# Substitutions in a minibinder against a DUF4268 domain-containing protein

The target was a DUF4268 domain-containing protein from Chloroflexota.

Target sequence: MNSTSFFRELPAATRPHLSTELRKFRSETRSWLAQLYYTDARLHYEVWNLGEHRGKMEIGLHFESRDRTTNDRYLAGFQRHMIEVKAKLGEDWEAEPWEKGWTKVYATIEREAFTEDYLERVARQLAGAMAVLQPIFEDVQMNRVASTTARTRRR

Starting binder: RRRRWSRSELEAFRRRNRAFRARAREPGRRRSDAERDAIFAEADEMMEELAAAEDDDGSSSDDDDLAALRRREEEELLDVINFIRFEGAFPAQ

Predicted structure:
Amino acid sequence: MNSTSFFRELPAATRPHLSTELRKFRSETRSWLAQLYYTDARLHYEVWNLGEHRGKMEIGLHFESRDRTTNDRYLAGFQRHMIEVKAKLGEDWEAEPWEKGWTKVYATIEREAFTEDYLERVARQLAGAMAVLQPIFEDVQMNRVASTTARTRRR
Amino acid sequence: RRRRWSRSELEAFRRRNRAFRARAREPGRRRSDAERDAIFAEADEMMEELAAAEDDDGSSSDDDDLAALRRREEEELLDVINFIRFEGAFPAQ
Repeated sequence: MNSTSFFRELPAATRPHLSTELRKFRSETRSWLAQLYYTDARLHYEVWNLGEHRGKMEIGLHFESRDRTTNDRYLAGFQRHMIEVKAKLGEDWEAEPWEKGWTKVYATIEREAFTEDYLERVARQLAGAMAVLQPIFEDVQMNRVASTTARTRRR
Repeated sequence: RRRRWSRSELEAFRRRNRAFRARAREPGRRRSDAERDAIFAEADEMMEELAAAEDDDGSSSDDDDLAALRRREEEELLDVINFIRFEGAFPAQ
């Protein structure tokens, strides 16, 4: 399949790999990316075709709100959880700023031919990332009284 | 809807893509959010036209030259999309 068809099919391919609660995302697609979100389209999961030059695809959770303080809060929250994220998803996951005012938690994967097998593998990776990142995202979202509501984990 | 392009149709697309890339890469120009959205919308339209130009998933073609040229146009378009997306709001230093 081509890039357009790949990203158009990806949200539906991802849905079976999620728990019932996580399946209830909304999605938007373009010929070169797919975005999945629950309440705010600007705070979304994304798979992004980085092109032949990079030879990569990006999988991540992007914080693209117009409020820079919100984006920085999510980044700081995820930076405190990166040991857990790397342990569950891989050492190549990072949390960092990437556009002026936007921030993200992401990894890159090799870009392969857009086959049904590759679509299924990317869909499973995206679902795995959503399963790990969404609980952290929800904790950060509720974190106005961080010390009383913070998840206690070792260390 | 979906059909294979003639060489003439591909050449017309290549001219459009060159003109688009030149506008998108214009140096020293800051873009509003609306201008960025318009560039992404035009790029998405061009990507969809390119995808519709294939008869199937494109492994086998009577004209390997045209298939290779279409793949090149797709990658050049993605390169511009990624250039704009990584540029962000670019204030003068």

All structures and binding changes described here were computed predictions, not measurements.

## Round 1: isoleucine 81 to phenylalanine

Binder Ile81, in helix 3, rested against target Trp32. The phenylalanine variant was predicted to bind less tightly than the starting baseline and was dropped. The new ring still met Trp32, but binder Arg72 lost its salt bridge to target Glu52. The extra bulk may have shifted the helix.

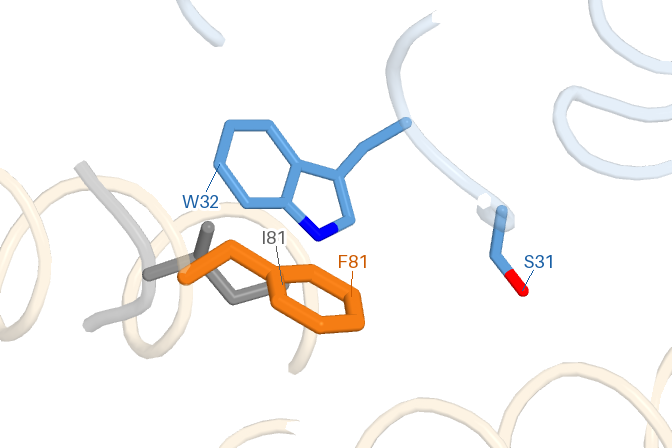
Isoleucine 81 to phenylalanine near target Ser31 and Trp32, with the old side chain gray, the new one orange and target residues blue. The close-ups each come from a single predicted structure, whose polar contacts are dashed; only those that persist from model to model count as bonds in the text.

## Round 2: aspartate 57 to arginine, leucine 78 to tyrosine

Binder Asp57, in helix 2, had no lasting target contact, while Leu78, in helix 3, lay against target Trp32 and Asn49. The variant showed reduced predicted binding, so the baseline stood.

Arg57 found no partner. Tyr78 kept both contacts and hydrogen-bonded to Asn49, but the binder lost its Arg72 salt bridge and the hydrogen bond from Asn82 to target Trp48. Crowding near Trp32 was again plausible, though neither substitution was tested alone.

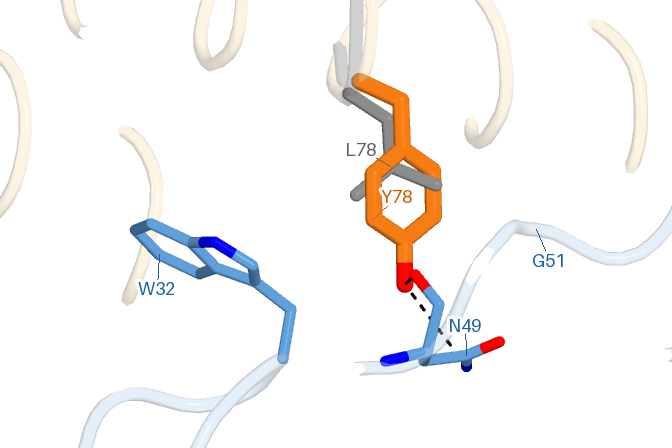
Leucine 78 to tyrosine near target Trp32, Asn49 and Gly51, with the old binder laid onto the new pose.

## Round 3: phenylalanine 86 to glutamate

Binder Phe86, in helix 3, leaned on target Trp48 and Arg54. With glutamate there, the complex was predicted to form more readily, and this became the baseline.

Glu86 stayed against Trp48 and formed a salt bridge with Arg54. Pairing that positive charge probably outweighed the loss of the ring and of a hydrogen bond from binder Asp44 to target Ser31.

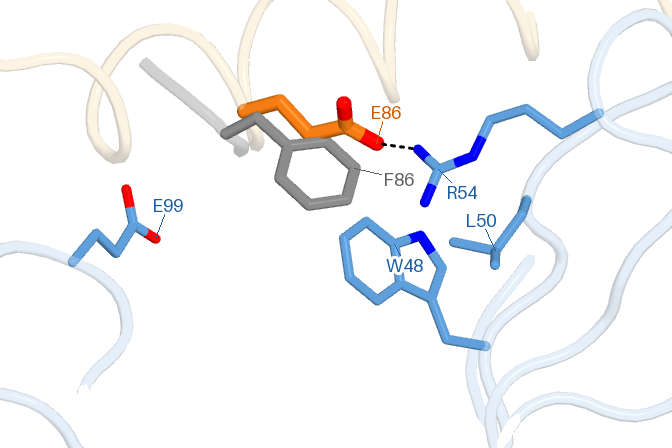
Phenylalanine 86 to glutamate among target Trp48, Leu50, Arg54 and Glu99.

## Round 4: phenylalanine 40 to leucine, glutamate 48 to methionine

In binder helix 2, Phe40 touched target Trp32 and Glu48 formed a salt bridge with target Arg8. One would expect this variant, from its model, to bind more tightly, and both substitutions were kept.

Leu40 only grazed Trp32, and Met48 brushed target Thr4 and Ser31. Binder Asp44 gave up bonds to target Arg30 and Trp32 for hydrogen bonds to Ser31, while Leu78 left Trp32. The helix may have settled differently, but the contacts did not clearly explain the gain.

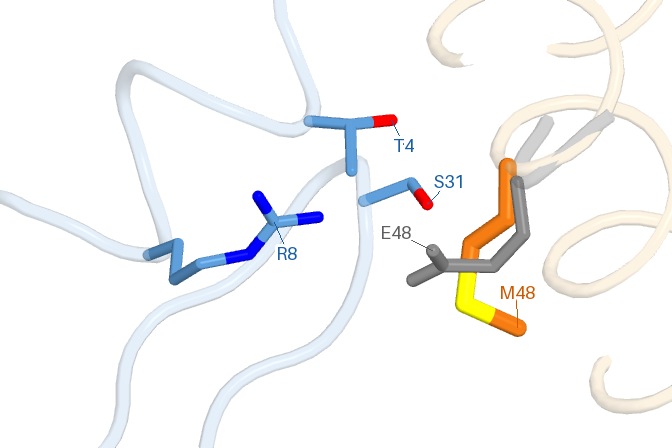
Glutamate 48 to methionine near target Thr4, Arg8 and Ser31.

## Round 5: glutamate 54 to lysine, glutamate 75 to tyrosine

Binder Glu54, in helix 2, skimmed target Asn2. Glu75, in helix 3, formed a salt bridge with target Arg111 and hydrogen-bonded to the backbone of target Glu52, despite their like charges. The pair was predicted to be highly detrimental to binding and was discarded.

The variant could not be placed reliably on the target. Removing the charge that paired with Arg111 was one possible cause.

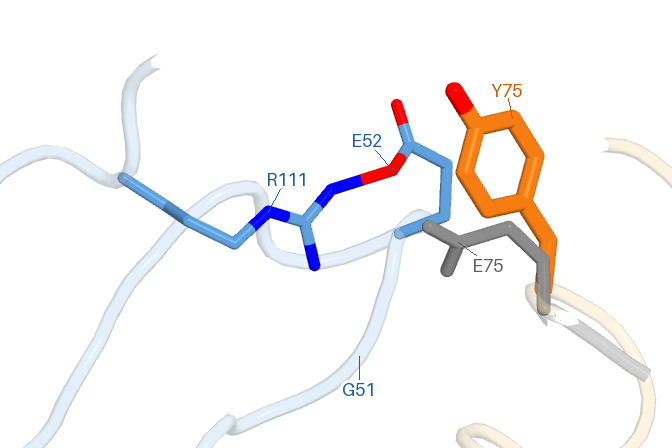
Glutamate 75 to tyrosine near target Gly51, Glu52 and Arg111.

## Round 6: tryptophan 5 to lysine, aspartate 44 to asparagine, leucine 78 to valine, isoleucine 81 to alanine

Binder Trp5, in helix 1, had no regular partner. Asp44 touched target Arg30 and hydrogen-bonded to Ser31, Leu78 met target Asn49, and Ile81 met target Trp32. This variant was predicted to bind more tightly and became the baseline.

Lys5 remained free, and Asn44 kept hydrogen bonds to Ser31. Binder Leu40, Ala43, Asn44, Val78 and Ala81 now all lay against Trp32, and Met47 gained a backbone hydrogen bond to target Thr4, although helix 3 lost some other contacts. Smaller side chains may have let both helices close around the tryptophan, but no single substitution could be credited.

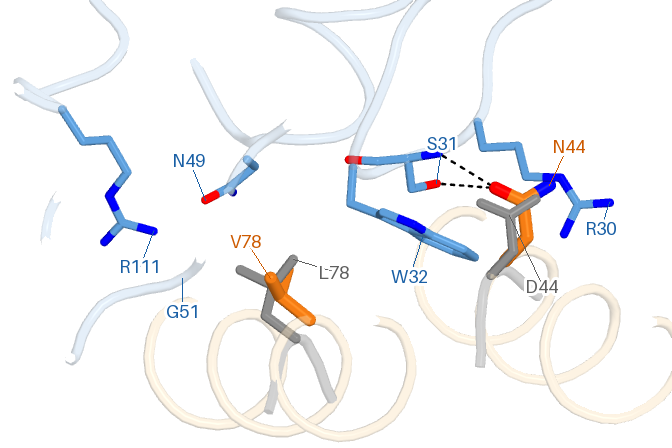
Aspartate 44 to asparagine and leucine 78 to valine, with target Arg30, Ser31, Trp32, Asn49, Gly51 and Arg111.

## Round 7: arginine 71 to glutamate, arginine 85 to proline

In binder helix 3, Arg71 touched target Asn2. Arg85 lay against target Trp48 and Trp98 and formed salt bridges with target Glu46 and Glu64. The variant showed greatly reduced predicted binding and was dropped.

Neither new residue held a target contact. Arginine suits this aromatic, acidic site because its flat, positive tip can rest on rings while pairing with carboxylates. Losing it probably mattered, and proline may also have distorted the helix.

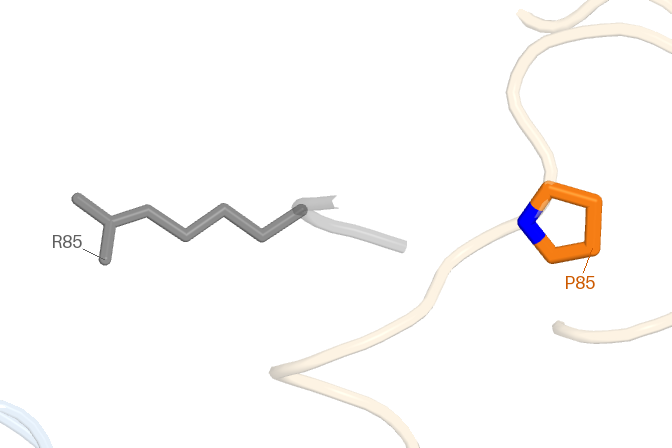
Arginine 85 to proline, with the old binder laid onto the new pose and no target residue close enough to draw.

## Round 8: alanine 43 to phenylalanine, aspartate 79 to tyrosine, arginine 85 to asparagine, glutamate 86 to valine

Binder Ala43 touched target Trp32, and Asp79, in helix 3, grazed target Gly51, Glu52 and His53. Arg85 and Glu86 paired with opposite charges around target Trp48. The substituted complex was predicted to form far less readily, leaving the baseline in place.

No dependable binding position emerged. Lost salt bridges, added bulk beside Trp32, or both could have been responsible.

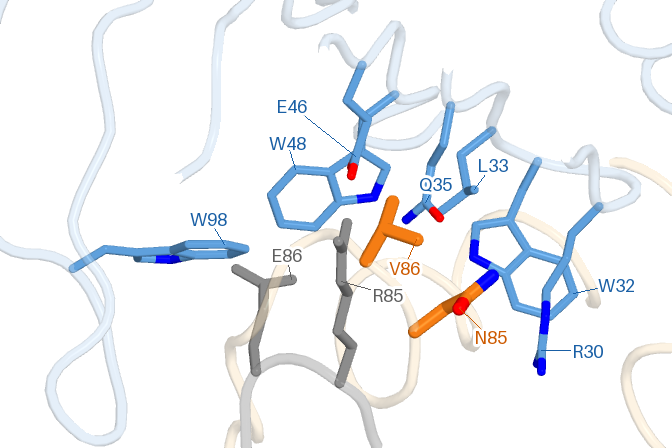
Arginine 85 to asparagine and glutamate 86 to valine, laid onto the earlier pose, with target residues including Glu46, Trp48 and Trp98.

## Round 9: aspartate 37 to glutamate

Binder Asp37, in helix 2, had no persistent partner. One would expect the modelled variant to bind about as tightly as the baseline, which was retained. The longer glutamate formed a salt bridge with target Arg30, but such pairs can add little when water competes for them.

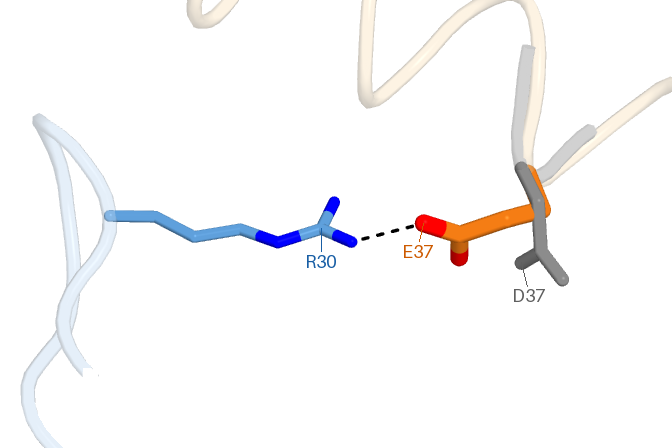
Aspartate 37 to glutamate beside target Arg30.

## Round 10: methionine 47 to leucine, alanine 51 to serine, glutamate 54 to histidine, alanine 81 to valine

In binder helix 2, Met47 touched target Ser31 and Trp32, and its backbone hydrogen-bonded to Thr4. Ala51 also met Thr4, while Glu54 hydrogen-bonded to target Asn2. Binder Ala81 touched Trp32. Together, the substitutions were predicted to be very detrimental to binding, and none was kept.

Leu47 retained only Ser31, and His54 lost its partner. Ser51 touched Asn2 and hydrogen-bonded to Thr4. Val81 still met Trp32, but binder Ala43 and Asn44 no longer did. Helix 2 seemed to have loosened from the tryptophan, which new helix 3 contacts apparently did not offset.

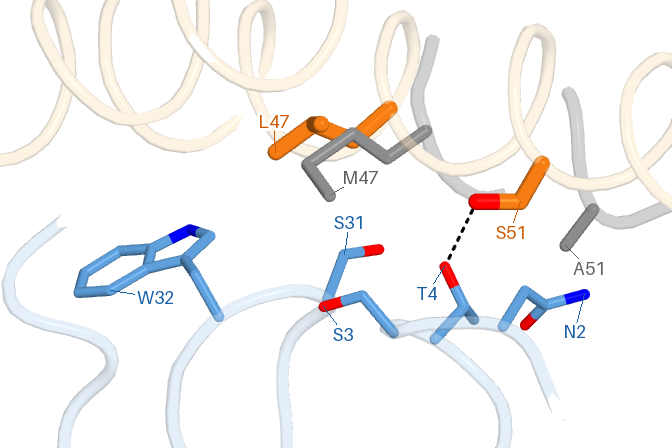
Methionine 47 to leucine and alanine 51 to serine, with target Asn2, Ser3, Thr4, Ser31 and Trp32.

## Round 11: aspartate 65 to glutamate

Binder Asp65, in helix 3, did not engage the target. The variant was predicted to bind about as tightly as the baseline and was not adopted. Glu65 found no partner either, and binder Arg71 left target Asn2 at no evident cost.

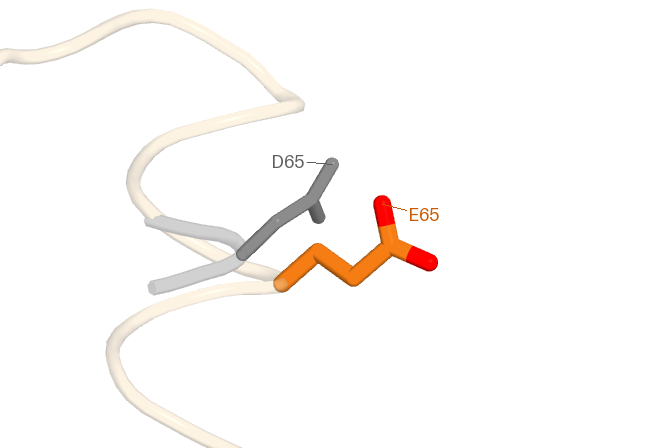
Aspartate 65 to glutamate, with no target residue close enough to draw.

## Round 12: leucine 66 to isoleucine

Binder Leu66, in helix 3, lay outside the interface. The variant showed essentially unchanged predicted binding, and the baseline stood. The similarly hydrophobic isoleucine also stayed clear of the target.

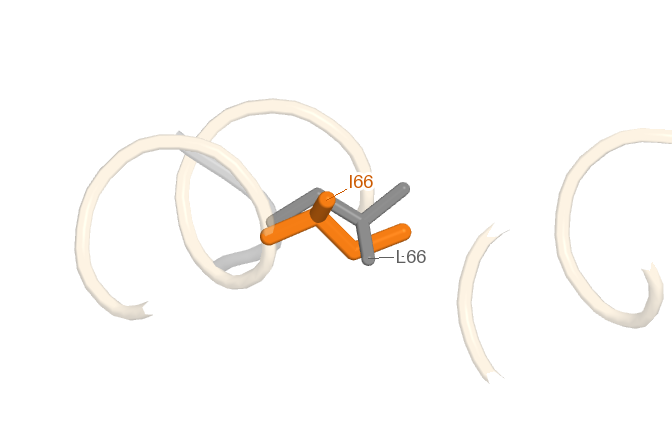
Leucine 66 to isoleucine, with no target residue near enough to show.

## Round 13: arginine 31 to leucine, aspartate 56 to serine, valine 78 to alanine, glutamate 86 to methionine

Binder Arg31, in a loop, and Asp56, in helix 2, lacked stable target contacts. Val78 touched target Trp32, and Glu86 met target Trp48 and Arg54. With these substitutions, the complex was predicted to form much less readily, so they were discarded.

Its arrangement was too uncertain to assign contacts. Methionine could not replace the Arg54 salt bridge, and alanine may have been too small at position 78.

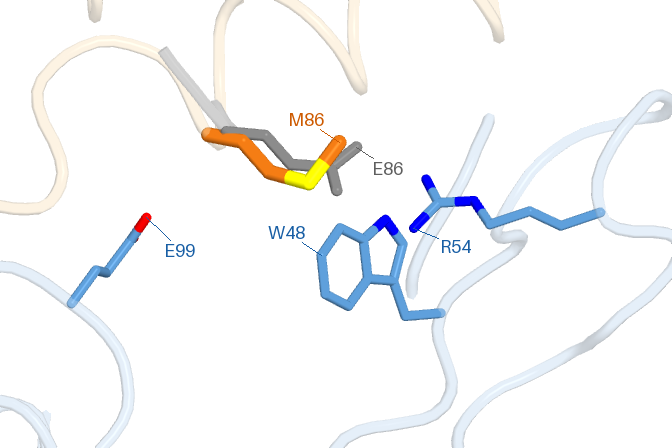
Glutamate 86 to methionine, laid onto the earlier pose, near target Trp48, Arg54 and Glu99.

## Round 14: arginine 18 to alanine

Binder Arg18, in helix 1, had no consistent target partner. One would expect the variant, as computed, to bind about as tightly, and it was not carried forward. Ala18 likewise stayed off the interface, suggesting that this charge contributed little.

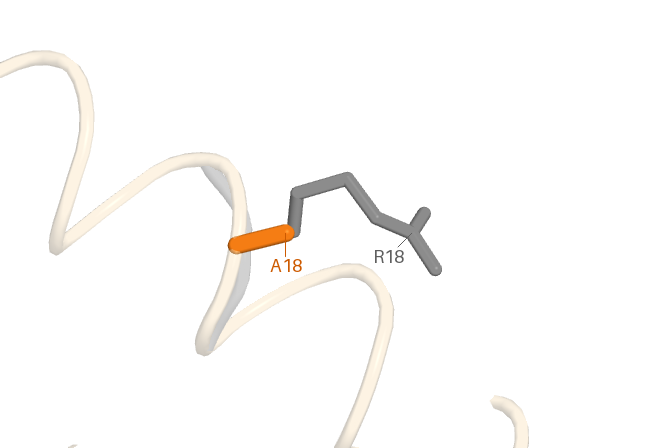
Arginine 18 to alanine, with no target residue within drawing range.

## Round 15: leucine 40 to threonine, alanine 41 to methionine, glutamate 74 to leucine, glutamate 75 to tyrosine

In binder helix 2, Leu40 touched target Trp32 and Ala41 brushed target Arg30. In helix 3, Glu74 met target Asn2 and hydrogen-bonded to the Ser3 backbone, while Glu75 lay against target Glu52 and paired with Arg111. The set was predicted to be strongly detrimental to binding and was dropped.

No trustworthy placement was found. Tyr75 recurred from round 5, pointing again to the lost Arg111 salt bridge without isolating it.

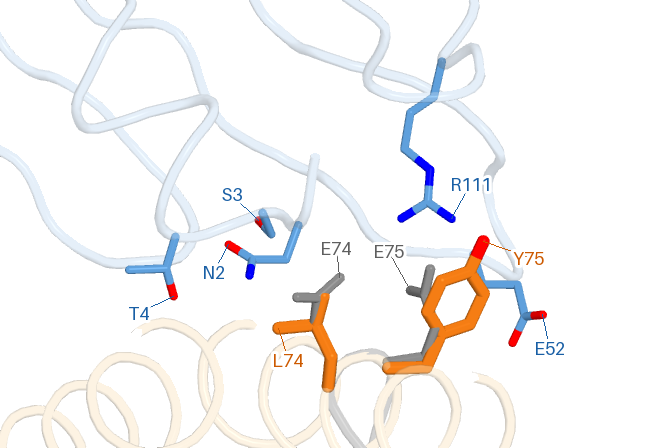
Glutamate 74 to leucine and glutamate 75 to tyrosine, laid onto the earlier pose, with target Asn2, Ser3, Thr4, Glu52 and Arg111.

## Round 16: isoleucine 84 to valine, alanine 92 to leucine

Neither binder Ile84, in helix 3, nor Ala92, in the terminal loop, kept contact with the target. The variant was predicted to bind about as tightly as the baseline, which remained. Neither replacement engaged the target, probably explaining the tolerance.

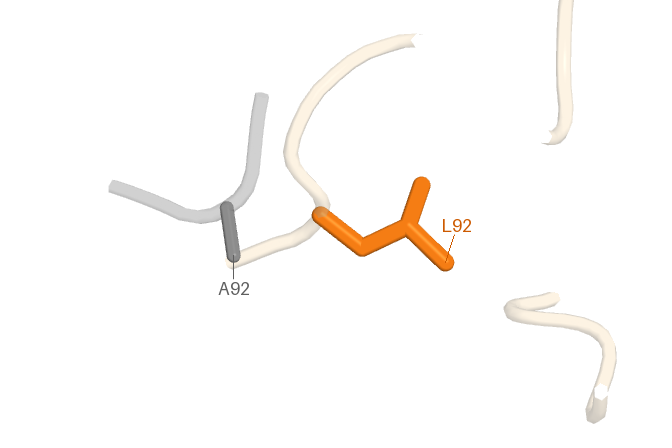
Alanine 92 to leucine, with no target residue close enough to draw.

## Round 17: glutamate 54 to methionine, arginine 71 to lysine, aspartate 79 to tryptophan, arginine 85 to leucine

Binder Glu54 and Arg71 contacted target Asn2, Asp79 skimmed the target's Gly51 to His53 loop, and Arg85 occupied its aromatic, acidic site. The variant showed sharply reduced predicted binding and was not kept.

The model could not settle on a complex. Leucine, like proline and asparagine before it, lacked the charge to pair with target Glu46 and Glu64, although Arg85 was never replaced alone.

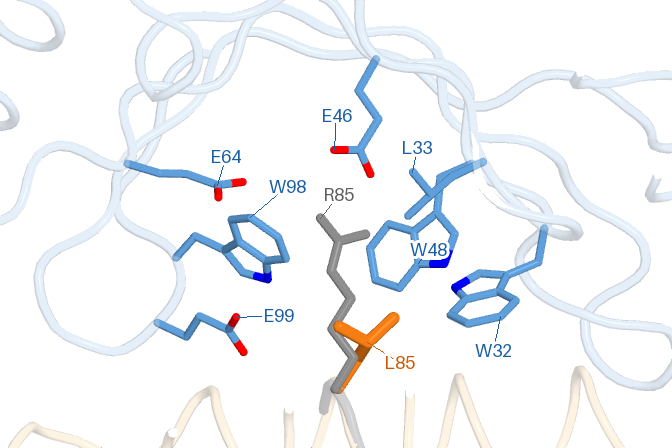
Arginine 85 to leucine, laid onto the earlier pose, with target residues including Glu46, Trp48, Glu64 and Trp98.

## What this target wants from a binder

The best design came from round 6 and included the substitutions of rounds 3 and 4. It was predicted to bind far better than the start, with a confidently modelled interface.

Final binder: RRRRKSRSELEAFRRRNRAFRARAREPGRRRSDAERDAILAEANEMMMELAAAEDDDGSSSDDDDLAALRRREEEELVDVANFIREEGAFPAQ

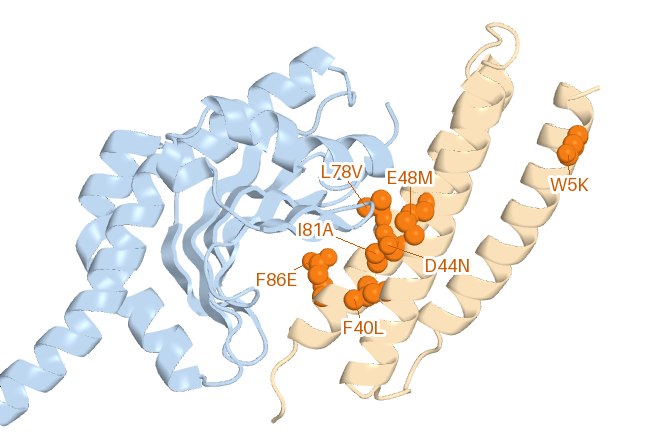
The final complex, with the target pale blue, the binder pale orange and side chains that differ from the start as orange spheres.

The predictions favored an interface built on binder helices 2 and 3, with small or medium nonpolar side chains around target Trp32: Leu40, Ala43, Met47, Val78 and Ala81. Binder Asn44 supplied hydrogen bonds to target Ser31, and Asn82 to target Trp48 and the neighboring backbone.

They also favored matched charges: binder Arg85 for target Glu46 and Glu64, Glu86 for target Arg54, and Glu75 for target Arg111. Of these, only Glu86 was supported by an isolated substitution.

The predictions argued against aromatic bulk at binder position 81 and, less directly, at 43 and 78, and against uncharged replacements at 75, 85 and 86. Changes confined to positions off the interface made little predicted difference, and an extra salt bridge or hydrogen bond did not guarantee a gain.